# Designing a minibinder against MoaE

The target is MoaE from Methanomicrobiales, a protein of molybdenum cofactor biosynthesis.

Target sequence: MIKVQTEDVDIGALTAAAKVPGTGAVVLFDGVVRDDDITEMELEAYEDVAVAEMEKIAADATRLHRLLHVDIIHRIGRLSVGENILIILVSAGHRPEAYAGSRYIIEEIKKSVPIWKKELTKNGGRWVPGEHGHGRGKPGSPS

Starting binder, a helical protein of 63 residues: QEEKLTEEEIEEFLRELEEASELNERFRRAFLRLLREGDDKEARGLMDFYRRMRKEYEEQERQ

In silico complex, binder last:
Amino acid sequence: MIKVQTEDVDIGALTAAAKVPGTGAVVLFDGVVRDDDITEMELEAYEDVAVAEMEKIAADATRLHRLLHVDIIHRIGRLSVGENILIILVSAGHRPEAYAGSRYIIEEIKKSVPIWKKELTKNGGRWVPGEHGHGRGKPGSPS
Amino acid sequence: QEEKLTEEEIEEFLRELEEASELNERFRRAFLRLLREGDDKEARGLMDFYRRMRKEYEEQERQ
């Protein structure tokens, strides 16, 4: 299941469904909104393209790491601290492939999935880009 | 097709993505892939989406 959506997911149900025949390992990546001096995050996507990029990433990961099942759910909309943003669930015959597949998928998503992220700061209630360089997420200059 | 991006449109958008950032790199990679695959309708849609988001951010900065 490869989706961009506003709704949260039932991780337990996804985990159970990922145990397809031949599965020896299931790996979950659960990306959440951190408290980096923000109260909310707003994510927006051009959904058709974002899904297509994630589908390509999942297909490549499956081929490269012999995965048996892949779920990628990227949330959009307004999310509070502690809420899920990105769920990646992979299954494989053995744990090295499951870990390698999970790592591959998250790194490729960060490089090529066109998601716009804004953060609402605690001081002033201002939306800022959530993607500025190294540091704590506050911009030193526009970019 | 009628939806094909002109060379001028492509060059202008790539200039908008010129600044090095993780955000611009994601959009550049997605945009160039859509062009290579001949999917000009989605490439235009992605371009319009980026411009709308950037405009909203810039309007917030002036406040």

The target's site combines nonpolar and aromatic residues (Y46, V49, P114, W116) with charged ones (E44, E53, K56, K111). The binder meets it mainly through helices 2 and 3.

All structures here are models, and the effects on binding are computed estimates that no experiment has tested. Each candidate edits the reference, the best binder so far, and replaces it only if predicted to improve on it.

## Candidate 1

Problem: What does R29→V do in helix 2?

Solution: Affinity is expected to stay about the same, so the reference stands. Valine keeps arginine's contact with target S112 and loses the one with K111, which appears dispensable.

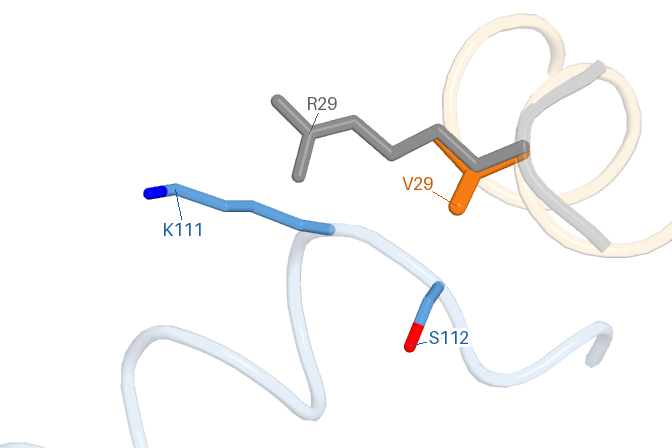
R29→V beside target K111 and S112, with the old side chain gray, the new one orange and target residues blue. The close-ups each come from a single predicted structure, whose polar contacts are dashed; the discussion ignores those that don't recur across predictions.

## Candidate 2

Problem: How does M53→Y fare in helix 3?

Solution: It is expected to reduce affinity. Tyrosine touches target E44 and W116 as methionine does, but binder Y57 loses target V128. The rigid ring may fit less easily than a flexible chain.

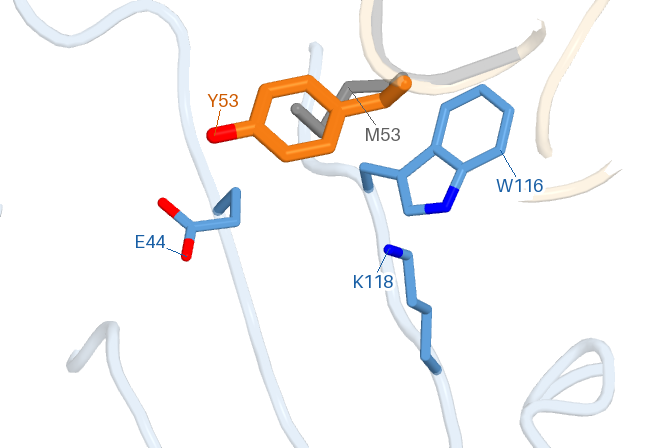
M53→Y near target E44, W116 and K118.

## Candidate 3

Problem: What follows from R26→H in helix 2, with G45→E and Y57→W in helix 3?

Solution: A large reduction in affinity is expected, and no reliable binding pose emerges. Histidine probably cannot reproduce arginine's salt bridge to target E131 or its backbone hydrogen bonds to V113 and I115, though any of the edits could be responsible.

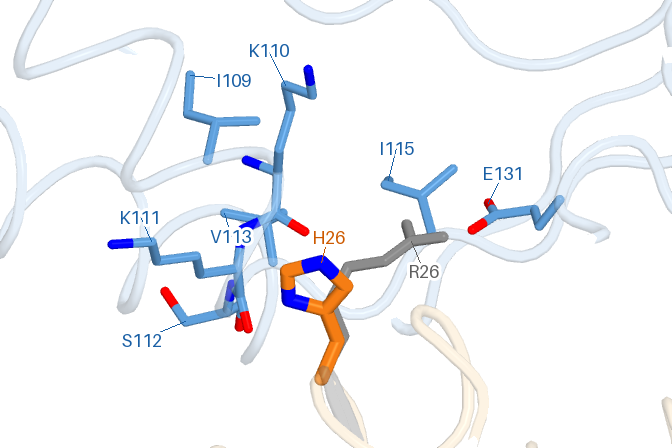
R26→H, laid onto the reference pose, near target V113, I115 and E131.

## Candidate 4

Problem: What if helix 3 takes G45→V, F49→M and Y50→F?

Solution: Together they are expected to reduce affinity sharply, leaving the binder's placement uncertain. In the reference, F49 lies against target E44, A45 and Y46, and Y50 against target W116. Altering both while enlarging glycine may disrupt this packing.

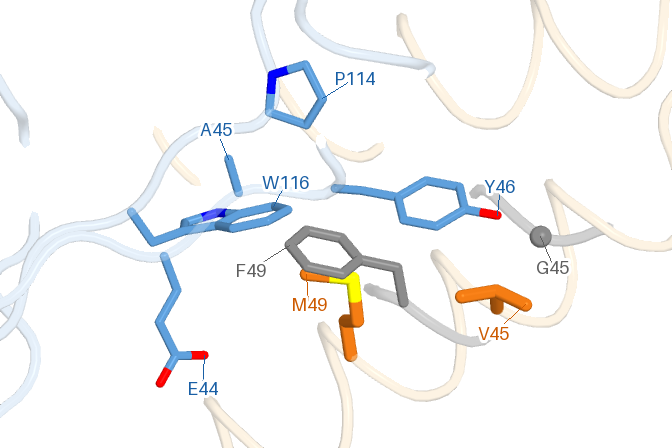
F49→M and G45→V near target E44, A45 and Y46.

## Candidate 5

Problem: How do R26→M, R33→K and E42→I affect binding?

Solution: Expected affinity falls steeply, with no dependable pose. The original residues form salt bridges to target E131 and E53 and a hydrogen bond to Y46, respectively. Disturbing these polar links together may leave the binder poorly anchored.

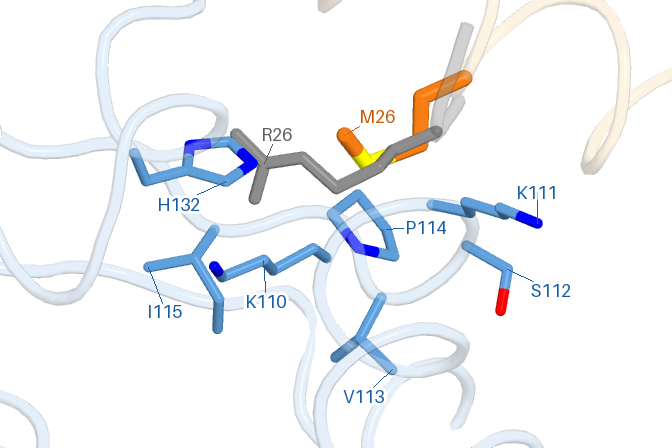
R26→M near target K110, K111 and S112.

## Candidate 6

Problem: What comes of L23→I, R33→M and F49→Y?

Solution: The set is expected to reduce affinity greatly, and the new contacts cannot be established. Neutral methionine cannot keep the salt bridge to target E53, but the changes beside target W116 (position 23) and Y46 (position 49) may also matter.

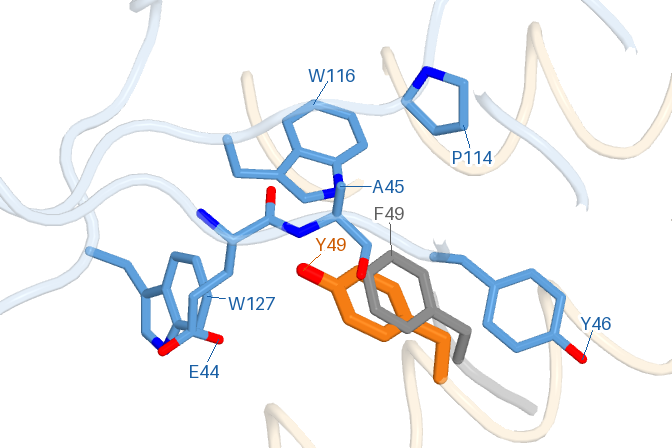
F49→Y near target E44, Y46 and W116.

## Candidate 7

Problem: What happens with R26→P in helix 2?

Solution: This edit is expected to enhance affinity and joins the reference. Proline gives up arginine's hydrogen bonds and salt bridge, yet still rests against target K111, S112 and V113 and adds P114. Binder F27 also gains target I115. A compact, uncharged ring may suit this lysine-bearing stretch, and proline is often tolerated near the start of a helix.

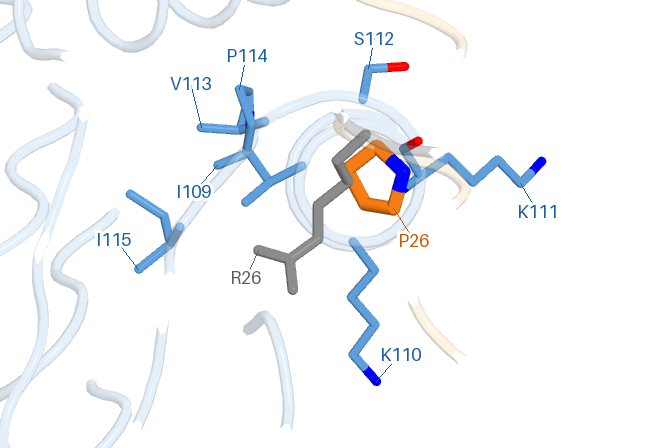
R26→P beside target K111, S112, V113 and P114.

## Candidate 8

Problem: Where do the loop edit E22→T and the helix 2 edits L23→M and P26→D lead?

Solution: They are expected to reduce affinity. Threonine reaches target W127 and P129, methionine only grazes S143, and aspartate loses proline's contact with K111. Removing the ring may outweigh the added packing.

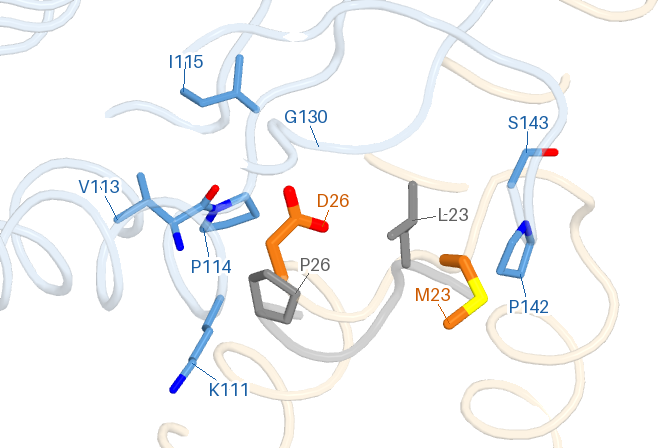
P26→D and L23→M with target V113, P114 and S143.

## Candidate 9

Problem: What is the effect of Q1→N, with M53→K and Y57→R in helix 3?

Solution: Enhanced affinity is expected, so all three carry forward. Lysine keeps methionine's packing against target E44 and W116 and adds a salt bridge to E44. Position 57 still meets target W116, and position 1 has no lasting contact. The charge pair is a plausible cause, but the edits come together and the pose shifts.

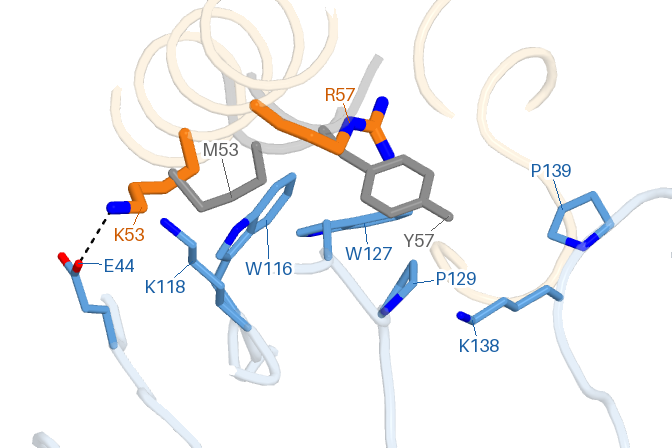
Y57→R and M53→K near target E44 and W116.

## Candidate 10

Problem: How does the binder respond to R33→K, F49→I and R57→T?

Solution: Its affinity is expected to drop greatly, and modeling finds no convincing pose. Isoleucine may not cover the target surface that phenylalanine spans, from Y46 to W116. The other edits could disturb contacts with target E53 and W116.

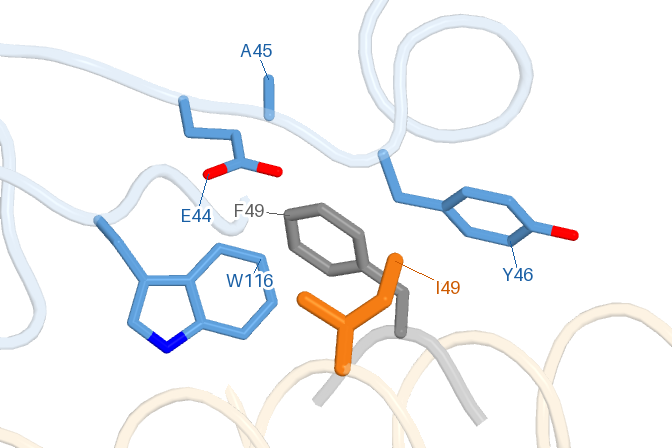
F49→I near target E44, A45, Y46 and W116.

## Candidate 11

Problem: What about E3→Y, with L23→I and R29→V in helix 2?

Solution: This combination is expected to enhance affinity and becomes the reference. Where leucine only brushes target P129 and G130, isoleucine sits against W116. Valine retains target S112, and position 3 stays off the interface. Since R29→V alone was neutral earlier, I23's nonpolar contact is a reasonable but unisolated explanation.

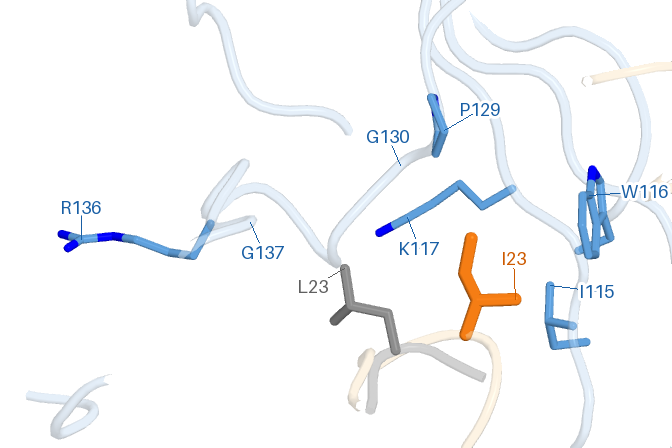
L23→I near target W116, P129 and G130.

## Candidate 12

Problem: What results from the loop edit S21→G and the reversions P26→R and R57→Y?

Solution: Reduced affinity is expected. Glycine loses a faint contact with target E131, while arginine hydrogen-bonds to the target backbone at K110 and V113, and tyrosine at V128. However, binder positions 27 and 57 both lose target W116, which may cost more than those bonds supply.

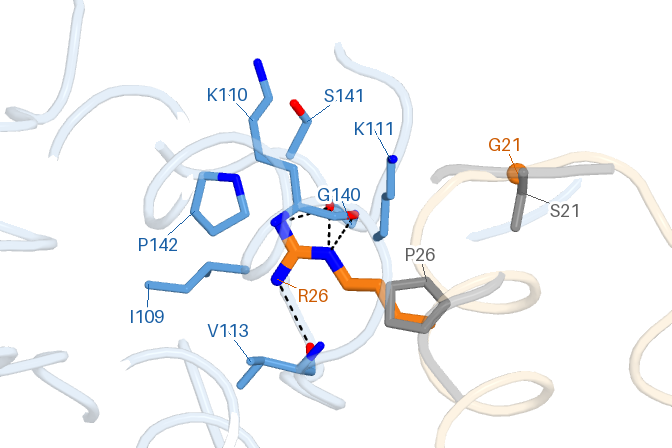
P26→R and S21→G with target K110, K111 and V113.

## Candidate 13

Problem: How do E22→F, E37→Q and L46→F compare with the reference?

Solution: They are expected to reduce affinity. In helix 2, glutamine loses the salt bridge to target K56. Binder position 22 trades target H134 for G130, while F46 keeps leucine's partners. Binder I23 and F49 also lose target W116, so both charge and packing may contribute.

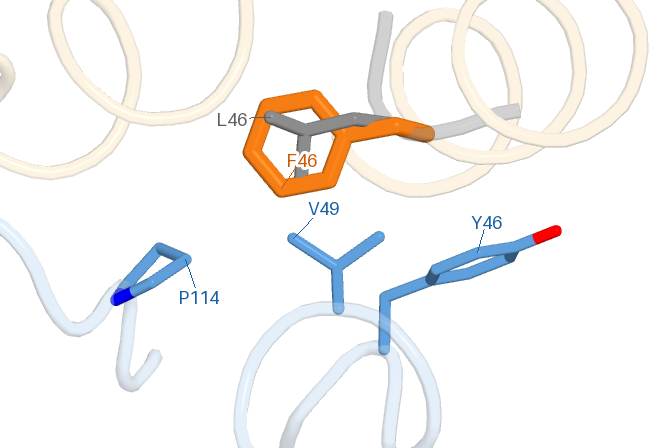
L46→F beside target Y46, V49 and P114.

## Candidate 14

Problem: What changes with N24→A, P26→E and Q60→A?

Solution: Affinity is expected to be much reduced. The contacts do not explain the size of the loss: glutamate retains target K111, S112 and V113, and the other positions scarcely engage the target. Proline's backbone constraint may matter.

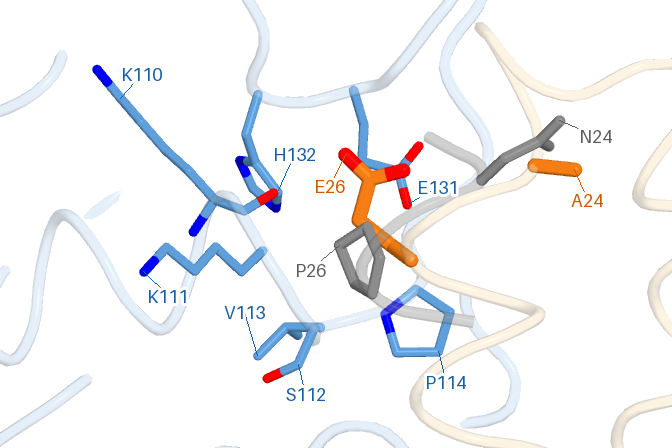
P26→E and N24→A with target K111, S112 and V113.

## Candidate 15

Problem: What does K53→V do in helix 3?

Solution: The edit is expected to reduce affinity. Valine still touches target W116 but loses both packing and the salt bridge with E44. Binder R52 pairs with E44 instead, apparently without compensating. This supports a long, positive side chain at position 53.

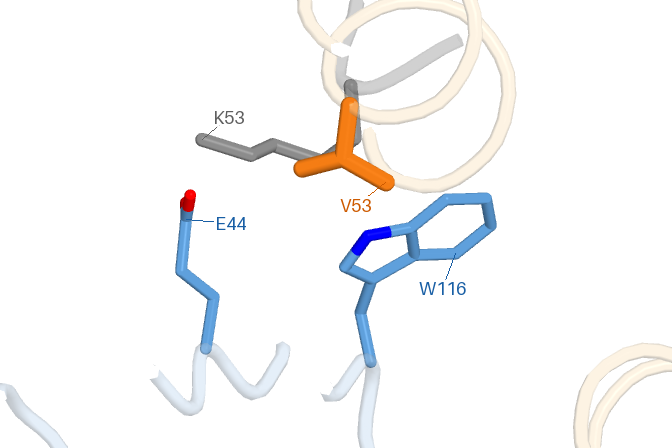
K53→V near target E44 and W116.

## Candidate 16

Problem: How does A30→N fare in helix 2?

Solution: This single edit is expected to reduce affinity severely. Asparagine keeps target P114, trades E53 for V49 and hydrogen-bonds to the S112 backbone. Yet binder F27, V29 and R33 each lose packing, suggesting that the larger polar side chain crowds a snug spot.

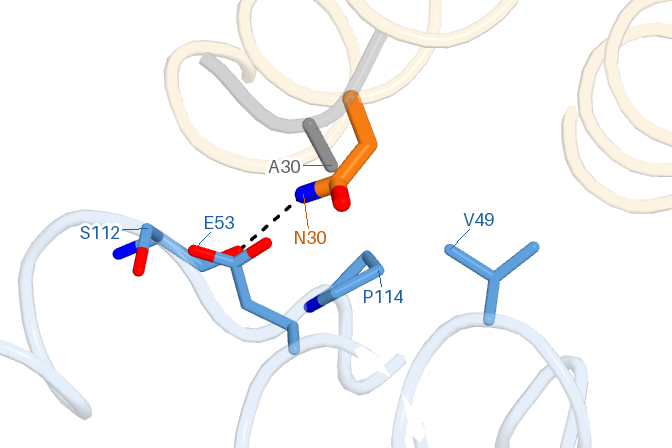
A30→N among target V49, E53, S112 and P114.

## What the target favors

Candidate 11 is the best design, with predicted affinity far above the start. It carries Q1→N, E3→Y, L23→I, R26→P, R29→V, M53→K and Y57→R.

Final sequence: NEYKLTEEEIEEFLRELEEASEINEPFRVAFLRLLREGDDKEARGLMDFYRRKRKEREEQERQ

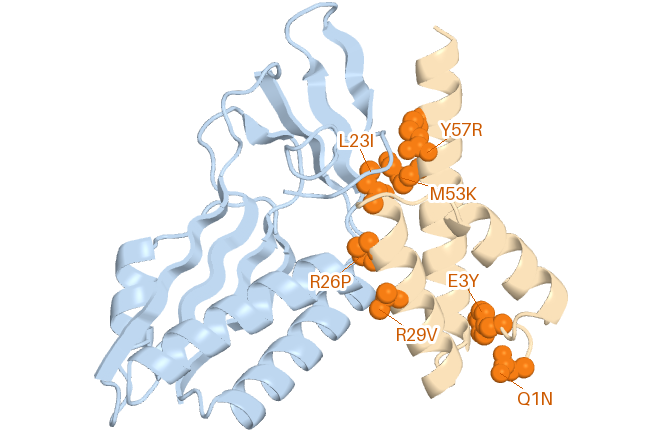
The final complex, with the target pale blue, the binder pale orange and side chains that differ from the start as orange spheres.

The predictions favor nonpolar and aromatic coverage of target Y46, P114 and W116, supplied by binder I23, F27, L46, F49 and Y50. Along target K111 to P114, they favor compact binder residues: proline at 26 and alanine at 30. Complementary charges complete the interface, with binder K53, R33 and E37 pairing with target E44, E53 and K56, respectively.

They disfavor asparagine at binder position 30 and tyrosine or valine at 53. Charged replacements for P26 and changes to R33 or F49 also look unfavorable, although that evidence comes from combined edits. Overall, the predictions favor preserving close packing over adding hydrogen bonds at its expense.